# Designing an antibody Fv against an archaeal DUF1922 protein

The target is a DUF1922 domain-containing protein from Archaea.

Target sequence: MKDRYVVAECPRCHTLLVADARYKSKTCPKCGSRIPIDSLKVIQTARDSREARMILSEAKARRGGVGPKMI

Starting Fv, with heavy chain (HC) and light chain (LC) each numbered sequentially: VH: EVQLQQSGPELVKPGASVKMSCKASGYTFTNYTMHWVKQKPGQGLEWIGYILPALDRTKYNEKFKGKATLTSDKSSSTAYMELSSLTSEDSAVYYCARSGRDYYWGQGTLVTVSA VL: DIVMTQSPATLSVTPGDRVSLSCRASQSISNQLHWYRQKSHESPRLLIKYANELESGIPSRFSGSGSGSDFTLSINSVEPEDVGVYYCQNDYMGIWTFGSGTKLEIK

Structure prediction before any mutation:
């Protein structure tokens, strides 16, 4: 079953966000840019919004220091 | 370092098909959309489409629907493009390109269609 | 659907000149406009993203301006290494469309 949510990074301002993969785009909550879902950097998918929020929180915690694996 | 290594040049006959590859390294392949771009000799750049492996999604320029097929192999971090029913109009260099925070382009694959 | 019109088609300049390259979109694309330079026998290289954001590793003599449908790439002091073809590209709605290019030559 295909997951419905993505935990992702905005390609413009690099903030972490959750987007509903059923929609075509997401407005970035930080920079306000309207970003196509397929242009996001997908960190991880999630089945529902609760799982997505948990994954987002964990990703933010890793980033809060020096990120473990940065390109 | 991020690298996109494309397969070597192809010399093919009209009516045939060709499948070329773009091997990604230095980043998590499935997280980023891979675009494909055509450039005929001495001419400009033309977008073919993209594939996003994390969501199993593709999108095509309407002009290339039925001509190009985009796939990927997540286990080998490789994107593929197949061009079908080749004509002389398909003779070009084909690039793969990754967008995101930084942009990376492969070196191009030259396809020559000749009788 | 979106047409990108670049002008001029060819620009012949002397090193040290300030130059401006124009790109016009057939409809508003907000700031979803990027600039590339392609040198002979090379892949395109991104110079400017989102109309005015300089890509990492690109010299500060390059700058971009504009929004909506009219965009400009400026080089404030052309160097011989800047020879090549410059393309504007929009990625509005996730679709890439390129302009026809401006060839920059040194006299």
């Amino acid at each position: 079953m295909k997951d419905r949510y993505v935990v992702a990074e905005c390609p413009r301002c690099h903030t972490l966000l959750v987007a509903d993969a059923r929609y075509k785009s997401k407005t970035c909550p930080k920079c306000g840019s309207r970003i196509p879902i397929d242009s996001l950097k997908v960190i991880q998918t999630a089945r529902d919004s609760r799982e997505a929020r948990m994954i987002l929180s964990e990703a933010k915690a890793r980033r809060g220091g020096v990120g473990p694996k940065m390109i | 370092e991020v690298q996109l290594q494309q397969s070597g040049p192809e010399l093919v006959k009209p009516g045939a098909s060709v499948k070329m590859s773009c091997k990604a390294s230095g980043y998590t392949f499935t997280n980023y959309t891979m675009h494909w771009v055509k450039q005929k000799p001495g001419q400009g750049l033309e977008w073919i489409g993209y594939i996003l492996p994390a969501l199993d999604r593709t999108k095509y320029n309407e002009k290339f629907k039925g001509k190009a097929t985009l796939t990927s192999d997540k286990s080998s971090s490789t994107a593929y493009m197949e061009l079908s029913s080749l004509t002389s109009e398909d003779s070009a260099v084909y690039y793969c390109a990754r967008s995101g925070r930084d942009y990376y382009w492969g070196q191009g694959t030259l396809v020559t269609v000749s009788a | 659907d979106i047409v990108m019109t670049q002008s001029p088609a060819t620009l012949s300049v002397t090193p040290g000149d300030r130059v401006s390259l124009s790109c016009r979109a057939s409809q508003s694309i907000s700031n979803q406009l990027h600039w590339y330079r392609q040198k002979s026998h090379e892949s395109p290289r991104l110079l400017i993203k989102y109309a005015n954001e300089l890509e990492s590793g690109i010299p500060s003599r390059f700058s971009g301006s504009g929004s909506g449908s009219d965009f400009t790439l400026s080089i404030n002091s052309v160097e011989p290494e800047d020879v090549g073809v410059y393309y504007c590209q929009n990625d509005y709605m996730g679709i890439w469309t390129f302009g026809s290019g401006t060839k920059l030559e040194i006299k």

All structures and binding effects described here come from computation, not measurement.

## The light chain's CDR-L2 and CDR-L3

Trial 1 substitutes Y to F at LC position 50, in CDR-L2. I'd call this neutral for predicted binding, so the starting design remains the parent, the best design so far. LC Y50 rests against target R12. Phenylalanine keeps the ring but lacks the hydroxyl, and the Fv settles into a different pose, where LC F50 only grazes target K41.

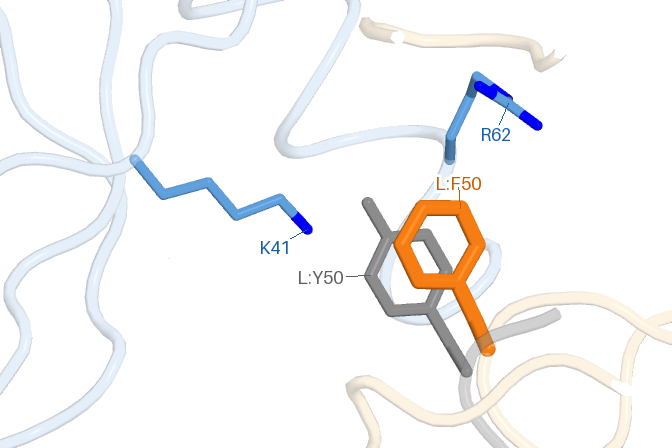
Y to F at LC position 50, with the old binder laid onto the new pose, showing the old side chain in gray, the new one in orange, and target K41 and R62 in blue. These views use one predicted model apiece and draw its polar contacts as dashes; the text counts only contacts that most of the models share.

Trial 2 substitutes G to I at LC position 94, in CDR-L3. In this variant, interaction with the target is predicted to be essentially unaffected, and the parent stays. The glycine only brushes target P36 and S39, whereas isoleucine has a branched side chain to set against S39. The pose changes too, and the added packing brings no net gain.

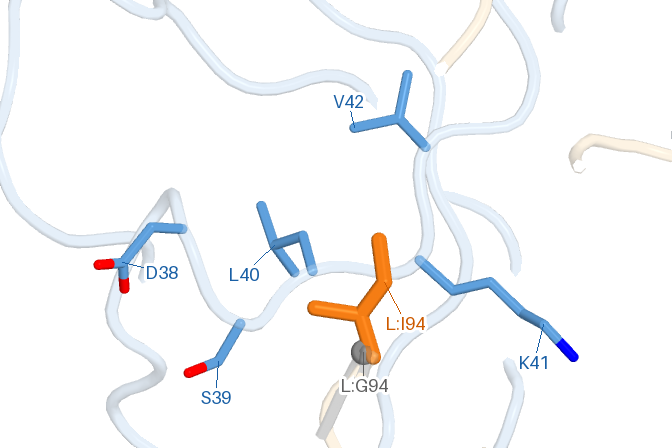
G to I at LC position 94, with the old binder laid onto the new pose beside target D38 through V42.

Trial 3 substitutes Y to M at LC position 50. Built into the parent, this substitution preserves predicted binding and is not kept. The pose shifts again, and the flexible methionine finds no lasting partner in place of target R12. The tyrosine appears replaceable, although both trials here compare whole binding arrangements as well as side chains.

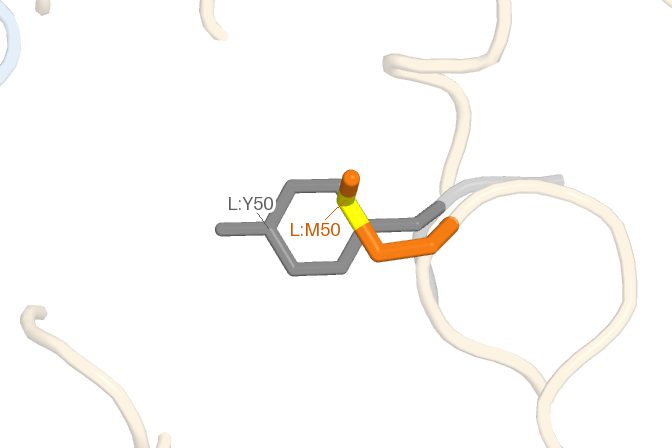
Y to M at LC position 50, with the old binder laid onto the new pose and no target residue near enough to draw.

## The heavy chain loops

Trial 4 substitutes Y to N at HC position 32, in CDR-H1. I'd rate this neutral for computed binding, and the parent stands. HC Y32 both hydrogen-bonds to target K41 and lies against it, while the shorter asparagine hardly reaches it. Those contacts seem to contribute little overall.

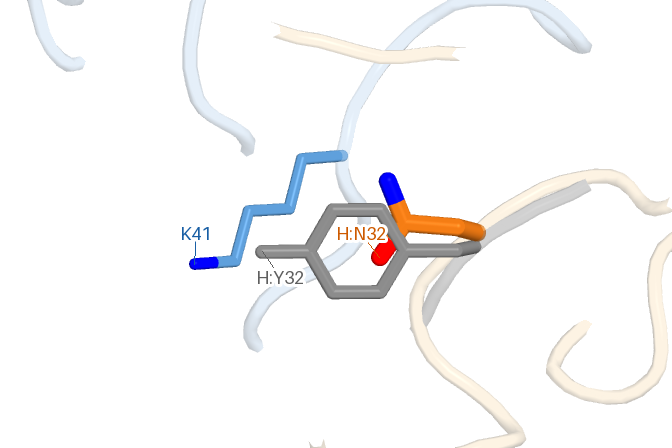
Y to N at HC position 32, beside target K41.

Trial 5 substitutes R to P at HC position 101, in CDR-H3. With this variant, interaction is predicted to be strongly disfavoured, so arginine stays. HC R101 forms a salt bridge with target E9, and meets target H14 through both a hydrogen bond and packing. The variant cannot be placed reliably on the target. Proline removes the charge, reach and hydrogen-bond donors of arginine and also constrains the loop backbone, so any of these could account for the loss.

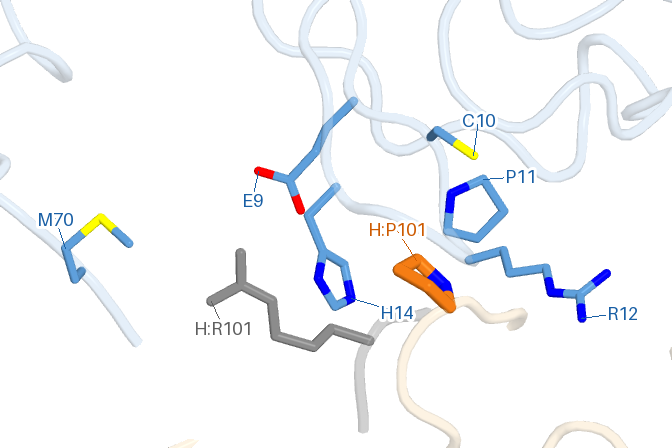
R to P at HC position 101, laid onto the parent's pose near target E9, P11, R12 and H14.

Trial 6 substitutes N to D at HC position 31, in CDR-H1. Engineered into the parent, it greatly loosens predicted binding and is dropped. HC N31 lies against target V42 and hydrogen-bonds to its backbone through both main chain and side chain. With aspartate, no dependable binding arrangement emerges. The two residues are almost the same shape, but aspartate is charged and its side chain cannot donate a hydrogen bond. A carboxylate may be poorly tolerated against this stretch of backbone, even with target K41 nearby.

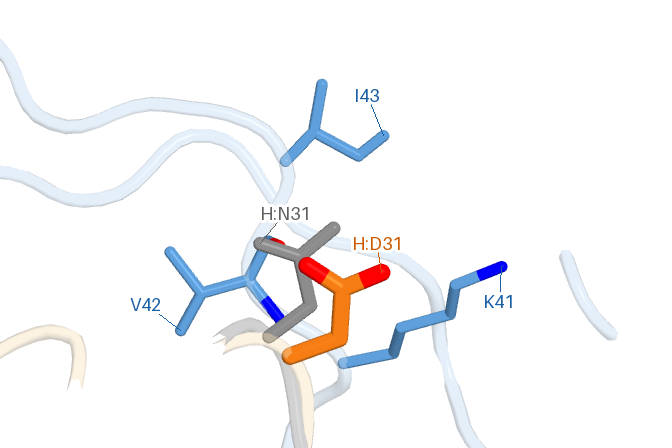
N to D at HC position 31, with target K41, V42 and I43.

Trial 7 substitutes L to S at HC position 55, in CDR-H2. I'd call this a loser for predicted binding by a wide margin, and leucine stays. HC L55 makes a hydrophobic contact with target V6, whereas the serine variant has no trustworthy pose. A small polar side chain probably cannot cover the nonpolar surface that leucine shields from water.

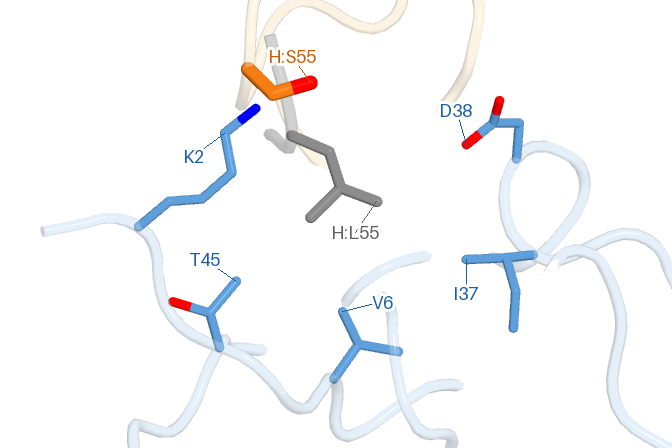
L to S at HC position 55, laid onto the parent's pose near target K2, V6, I37, D38 and T45.

Trial 8 substitutes T to H at HC position 33, in CDR-H1. Interaction is expected to be about the same in this variant, which is not carried forward. HC T33 hydrogen-bonds to the backbone of target D38. The larger histidine instead leans on target V42 in a different pose, apparently trading one arrangement for another of similar worth.

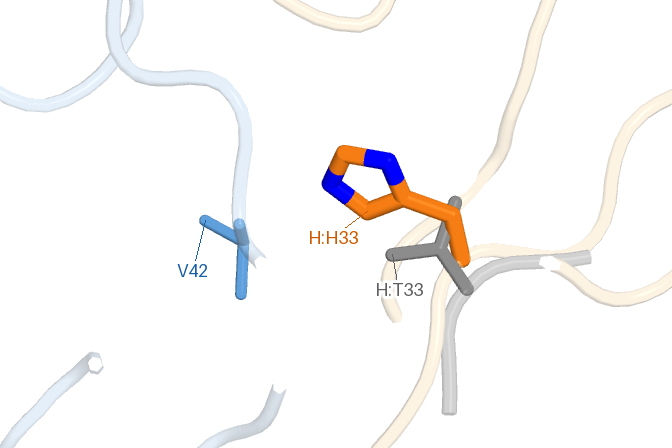
T to H at HC position 33, with the old binder laid onto the new pose beside target V42.

## CDR-L3 and CDR-H2 along target residues 34 to 38

Trial 9 substitutes M to D at LC position 93, in CDR-L3. Introduced into the parent, it greatly tightens predicted binding, and the variant becomes the new parent. Methionine only skims target P36, but aspartate forms a salt bridge with target R34. Neighbouring LC Y92 also gains packing against R34 and a hydrogen bond to it from its own backbone. The likely explanation is that a nearly idle side chain now supplies a complementary charge and helps the loop engage the arginine. Compare aspartate at HC position 31: the value of a charge depends on what it faces.

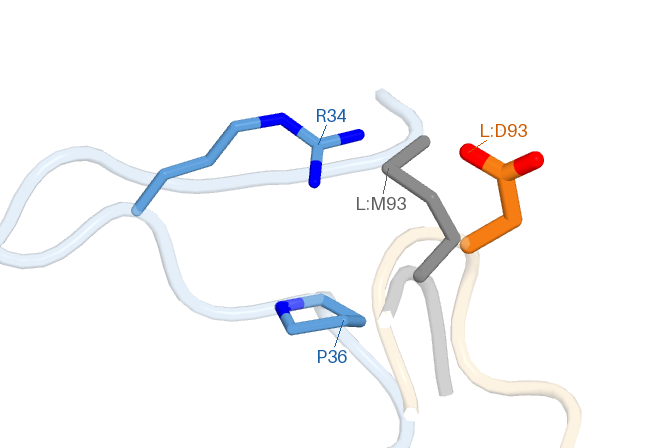
M to D at LC position 93, with target R34 and P36.

Trial 10 substitutes L to N at HC position 52, in CDR-H2. I'd call this a winner for predicted binding, and it joins LC D93 in the parent. Leucine presses a nonpolar side chain against the charged target D38. Asparagine, similar in size, keeps that packing and adds a hydrogen bond, which plausibly suits the acid better.

Nearby contacts also adjust. HC L55 gains packing with target A21, HC N31 shifts its packing from target V42 to K41, and HC Y32 loses its hydrogen bond to K41. The gain may therefore reflect more than the new bond.

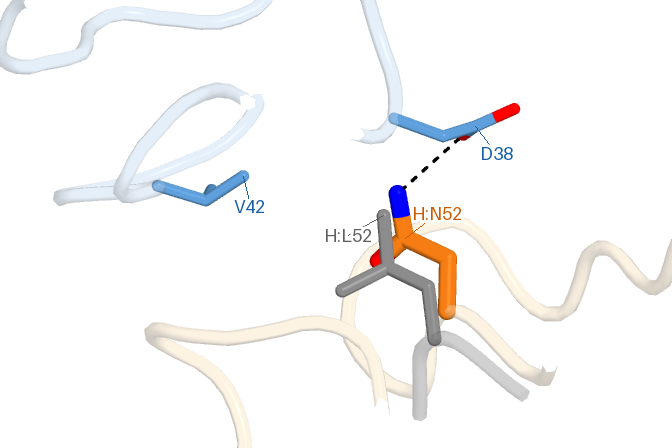
L to N at HC position 52, with target D38 and V42.

## Around target R12 and K41

Trial 11 substitutes E to Q at LC position 53, in CDR-L2. Under this substitution, modelled interaction is largely unaffected, and the parent stays. LC E53 has a salt bridge with target R12, while neutral glutamine holds no stable contact. Packing also lapses between HC N52 and target D38, and between LC Y92 and target R34. This salt bridge seems to matter little, perhaps because water competes well for its charges.

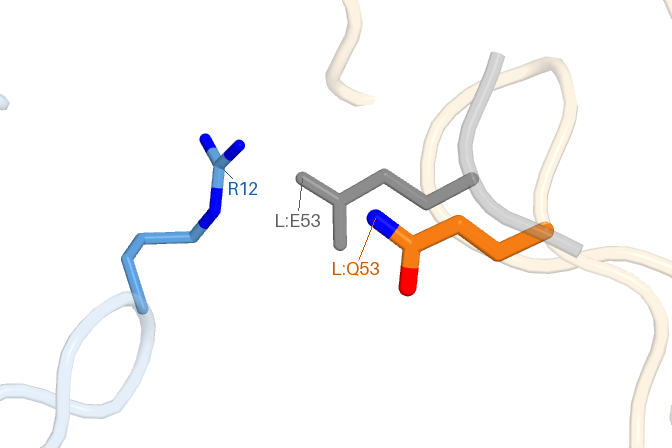
E to Q at LC position 53, beside target R12.

Trial 12 substitutes Y to H at HC position 32. Placed in the parent, it maintains predicted binding and is not adopted. Either ring rests against target K41, and LC N31 picks up a hydrogen bond to target R12 without evident benefit. Together with trial 4, this suggests a tolerant position.

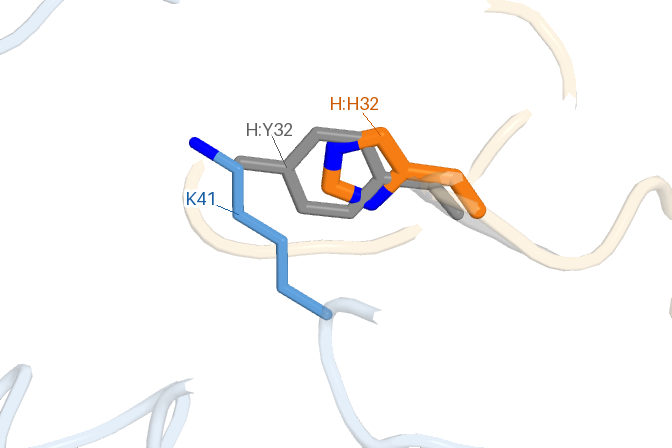
Y to H at HC position 32, beside target K41.

Trial 13 substitutes N to F at HC position 31. I'd judge this neutral for predicted binding, so asparagine stays. Phenylalanine loses the side-chain hydrogen bond to target V42, but keeps the bond between backbones and the packing on target K41, and also reaches target I43. The side-chain bond is thus not indispensable, at least in this parent. Aspartate in trial 6 may have suffered from its charge, or from losing that bond without any compensating packing.

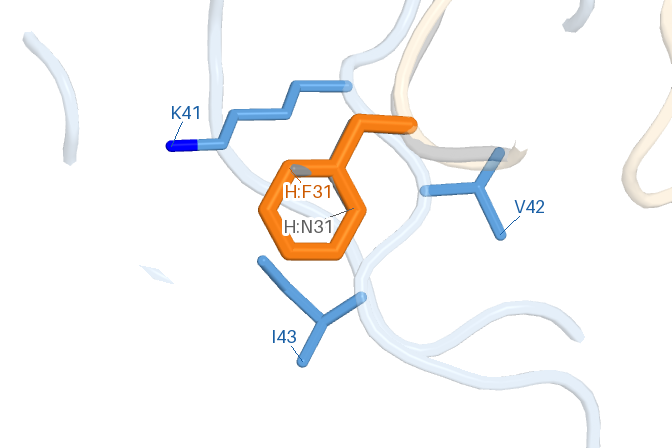
N to F at HC position 31, with target K41, V42 and I43.

## Other positions in the light chain loops and CDR-H2

Trial 14 substitutes E to Q at LC position 55, in CDR-L2. In this variant, computed interaction is about unchanged, and the parent is retained. Neither residue touches the target consistently, which fits the lack of response to removing the charge.

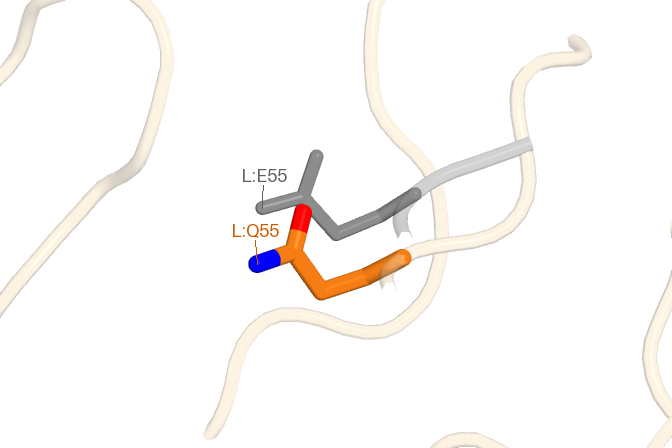
E to Q at LC position 55, with no target residue near enough to draw.

Trial 15 substitutes Q to N at LC position 32, in CDR-L1. Built into the parent, it preserves predicted binding and is left behind. Shortening the amide side chain removes a glancing contact with target R34. LC Y92 also loses its packing there, while LC N31 gains a hydrogen bond to target R12. These changes may be minor or may cancel.

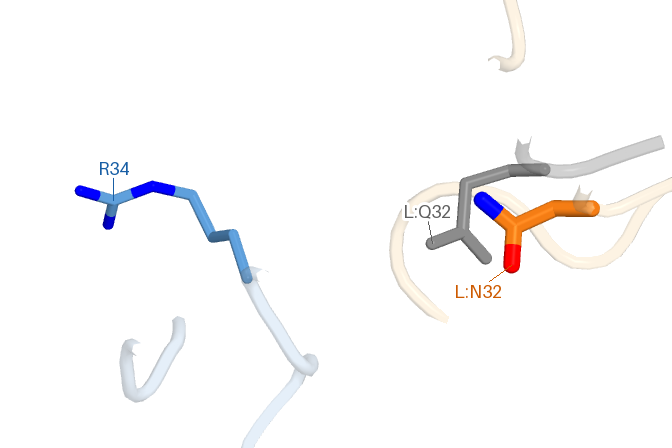
Q to N at LC position 32, beside target R34.

Trial 16 substitutes D to F at HC position 56, in CDR-H2. I'd call this neutral for modelled binding, and aspartate stays. The backbone of HC D56 hydrogen-bonds to target K2, whereas phenylalanine makes no persistent contact, and LC Y92 again comes away from target R34. A large hydrophobic ring presumably offers little without a surface to cover.

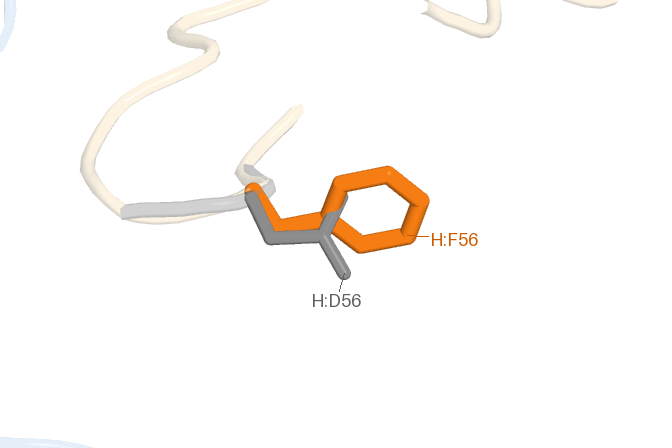
D to F at HC position 56, with no target residue near enough to draw.

Trial 17 substitutes Y to Q at LC position 92, in CDR-L3. With this variant, interaction is predicted to be much the same, and the parent stands. The tyrosine lies against target R34, and glutamine keeps no regular contact. That ring packing looks dispensable, which points to the LC D93 salt bridge as the likelier source of the gain in trial 9.

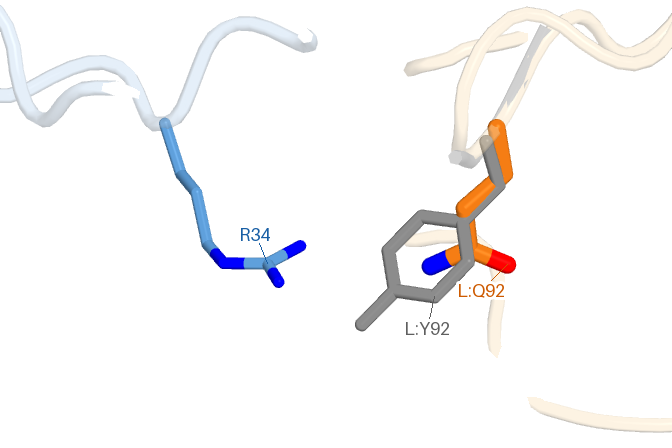
Y to Q at LC position 92, beside target R34.

## The whole interface

The best design carries M to D at LC position 93 and L to N at HC position 52. Its predicted binding is far better than that of the starting Fv, and its interface is modelled with confidence.

Final sequence: VH: EVQLQQSGPELVKPGASVKMSCKASGYTFTNYTMHWVKQKPGQGLEWIGYINPALDRTKYNEKFKGKATLTSDKSSSTAYMELSSLTSEDSAVYYCARSGRDYYWGQGTLVTVSA VL: DIVMTQSPATLSVTPGDRVSLSCRASQSISNQLHWYRQKSHESPRLLIKYANELESGIPSRFSGSGSGSDFTLSINSVEPEDVGVYYCQNDYDGIWTFGSGTKLEIK

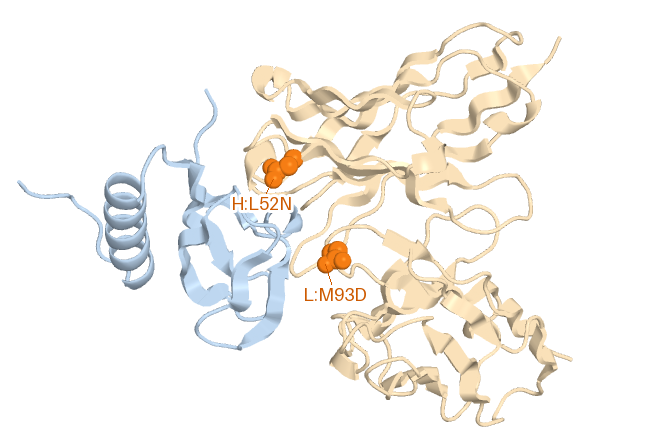
The final complex, with the target in pale blue, the binder in pale orange, and the side chains that differ from the start as orange spheres.

The predictions favour an acidic side chain at LC position 93 to pair with target R34, and a compact hydrogen-bonding one at HC position 52 to meet target D38. HC T33, Y50 and R57 also engage D38, although T33 can give way to histidine and the other two are untested.

They also favour keeping hydrophobic leucine at HC position 55, against target V6 and A21, and arginine at HC position 101. In the final model, that arginine lies against target P11 and H14 and hydrogen-bonds to the backbone of target R12, despite their like charges. Its initial salt bridge with target E9 is absent, so its value may lie in reach and packing. HC position 31 pairs with the backbone of target V42 and accepts uncharged asparagine or phenylalanine.

The substitutions to avoid, on these predictions, are proline at HC position 101, serine at HC position 55 and aspartate at HC position 31. HC positions 32 and 56 and LC positions 32, 50, 53, 55, 92 and 94 tolerate the replacements tried but gain nothing from them. The predicted gains come from giving the target's charged R34 and D38 complementary partners where the binder first offered nonpolar side chains.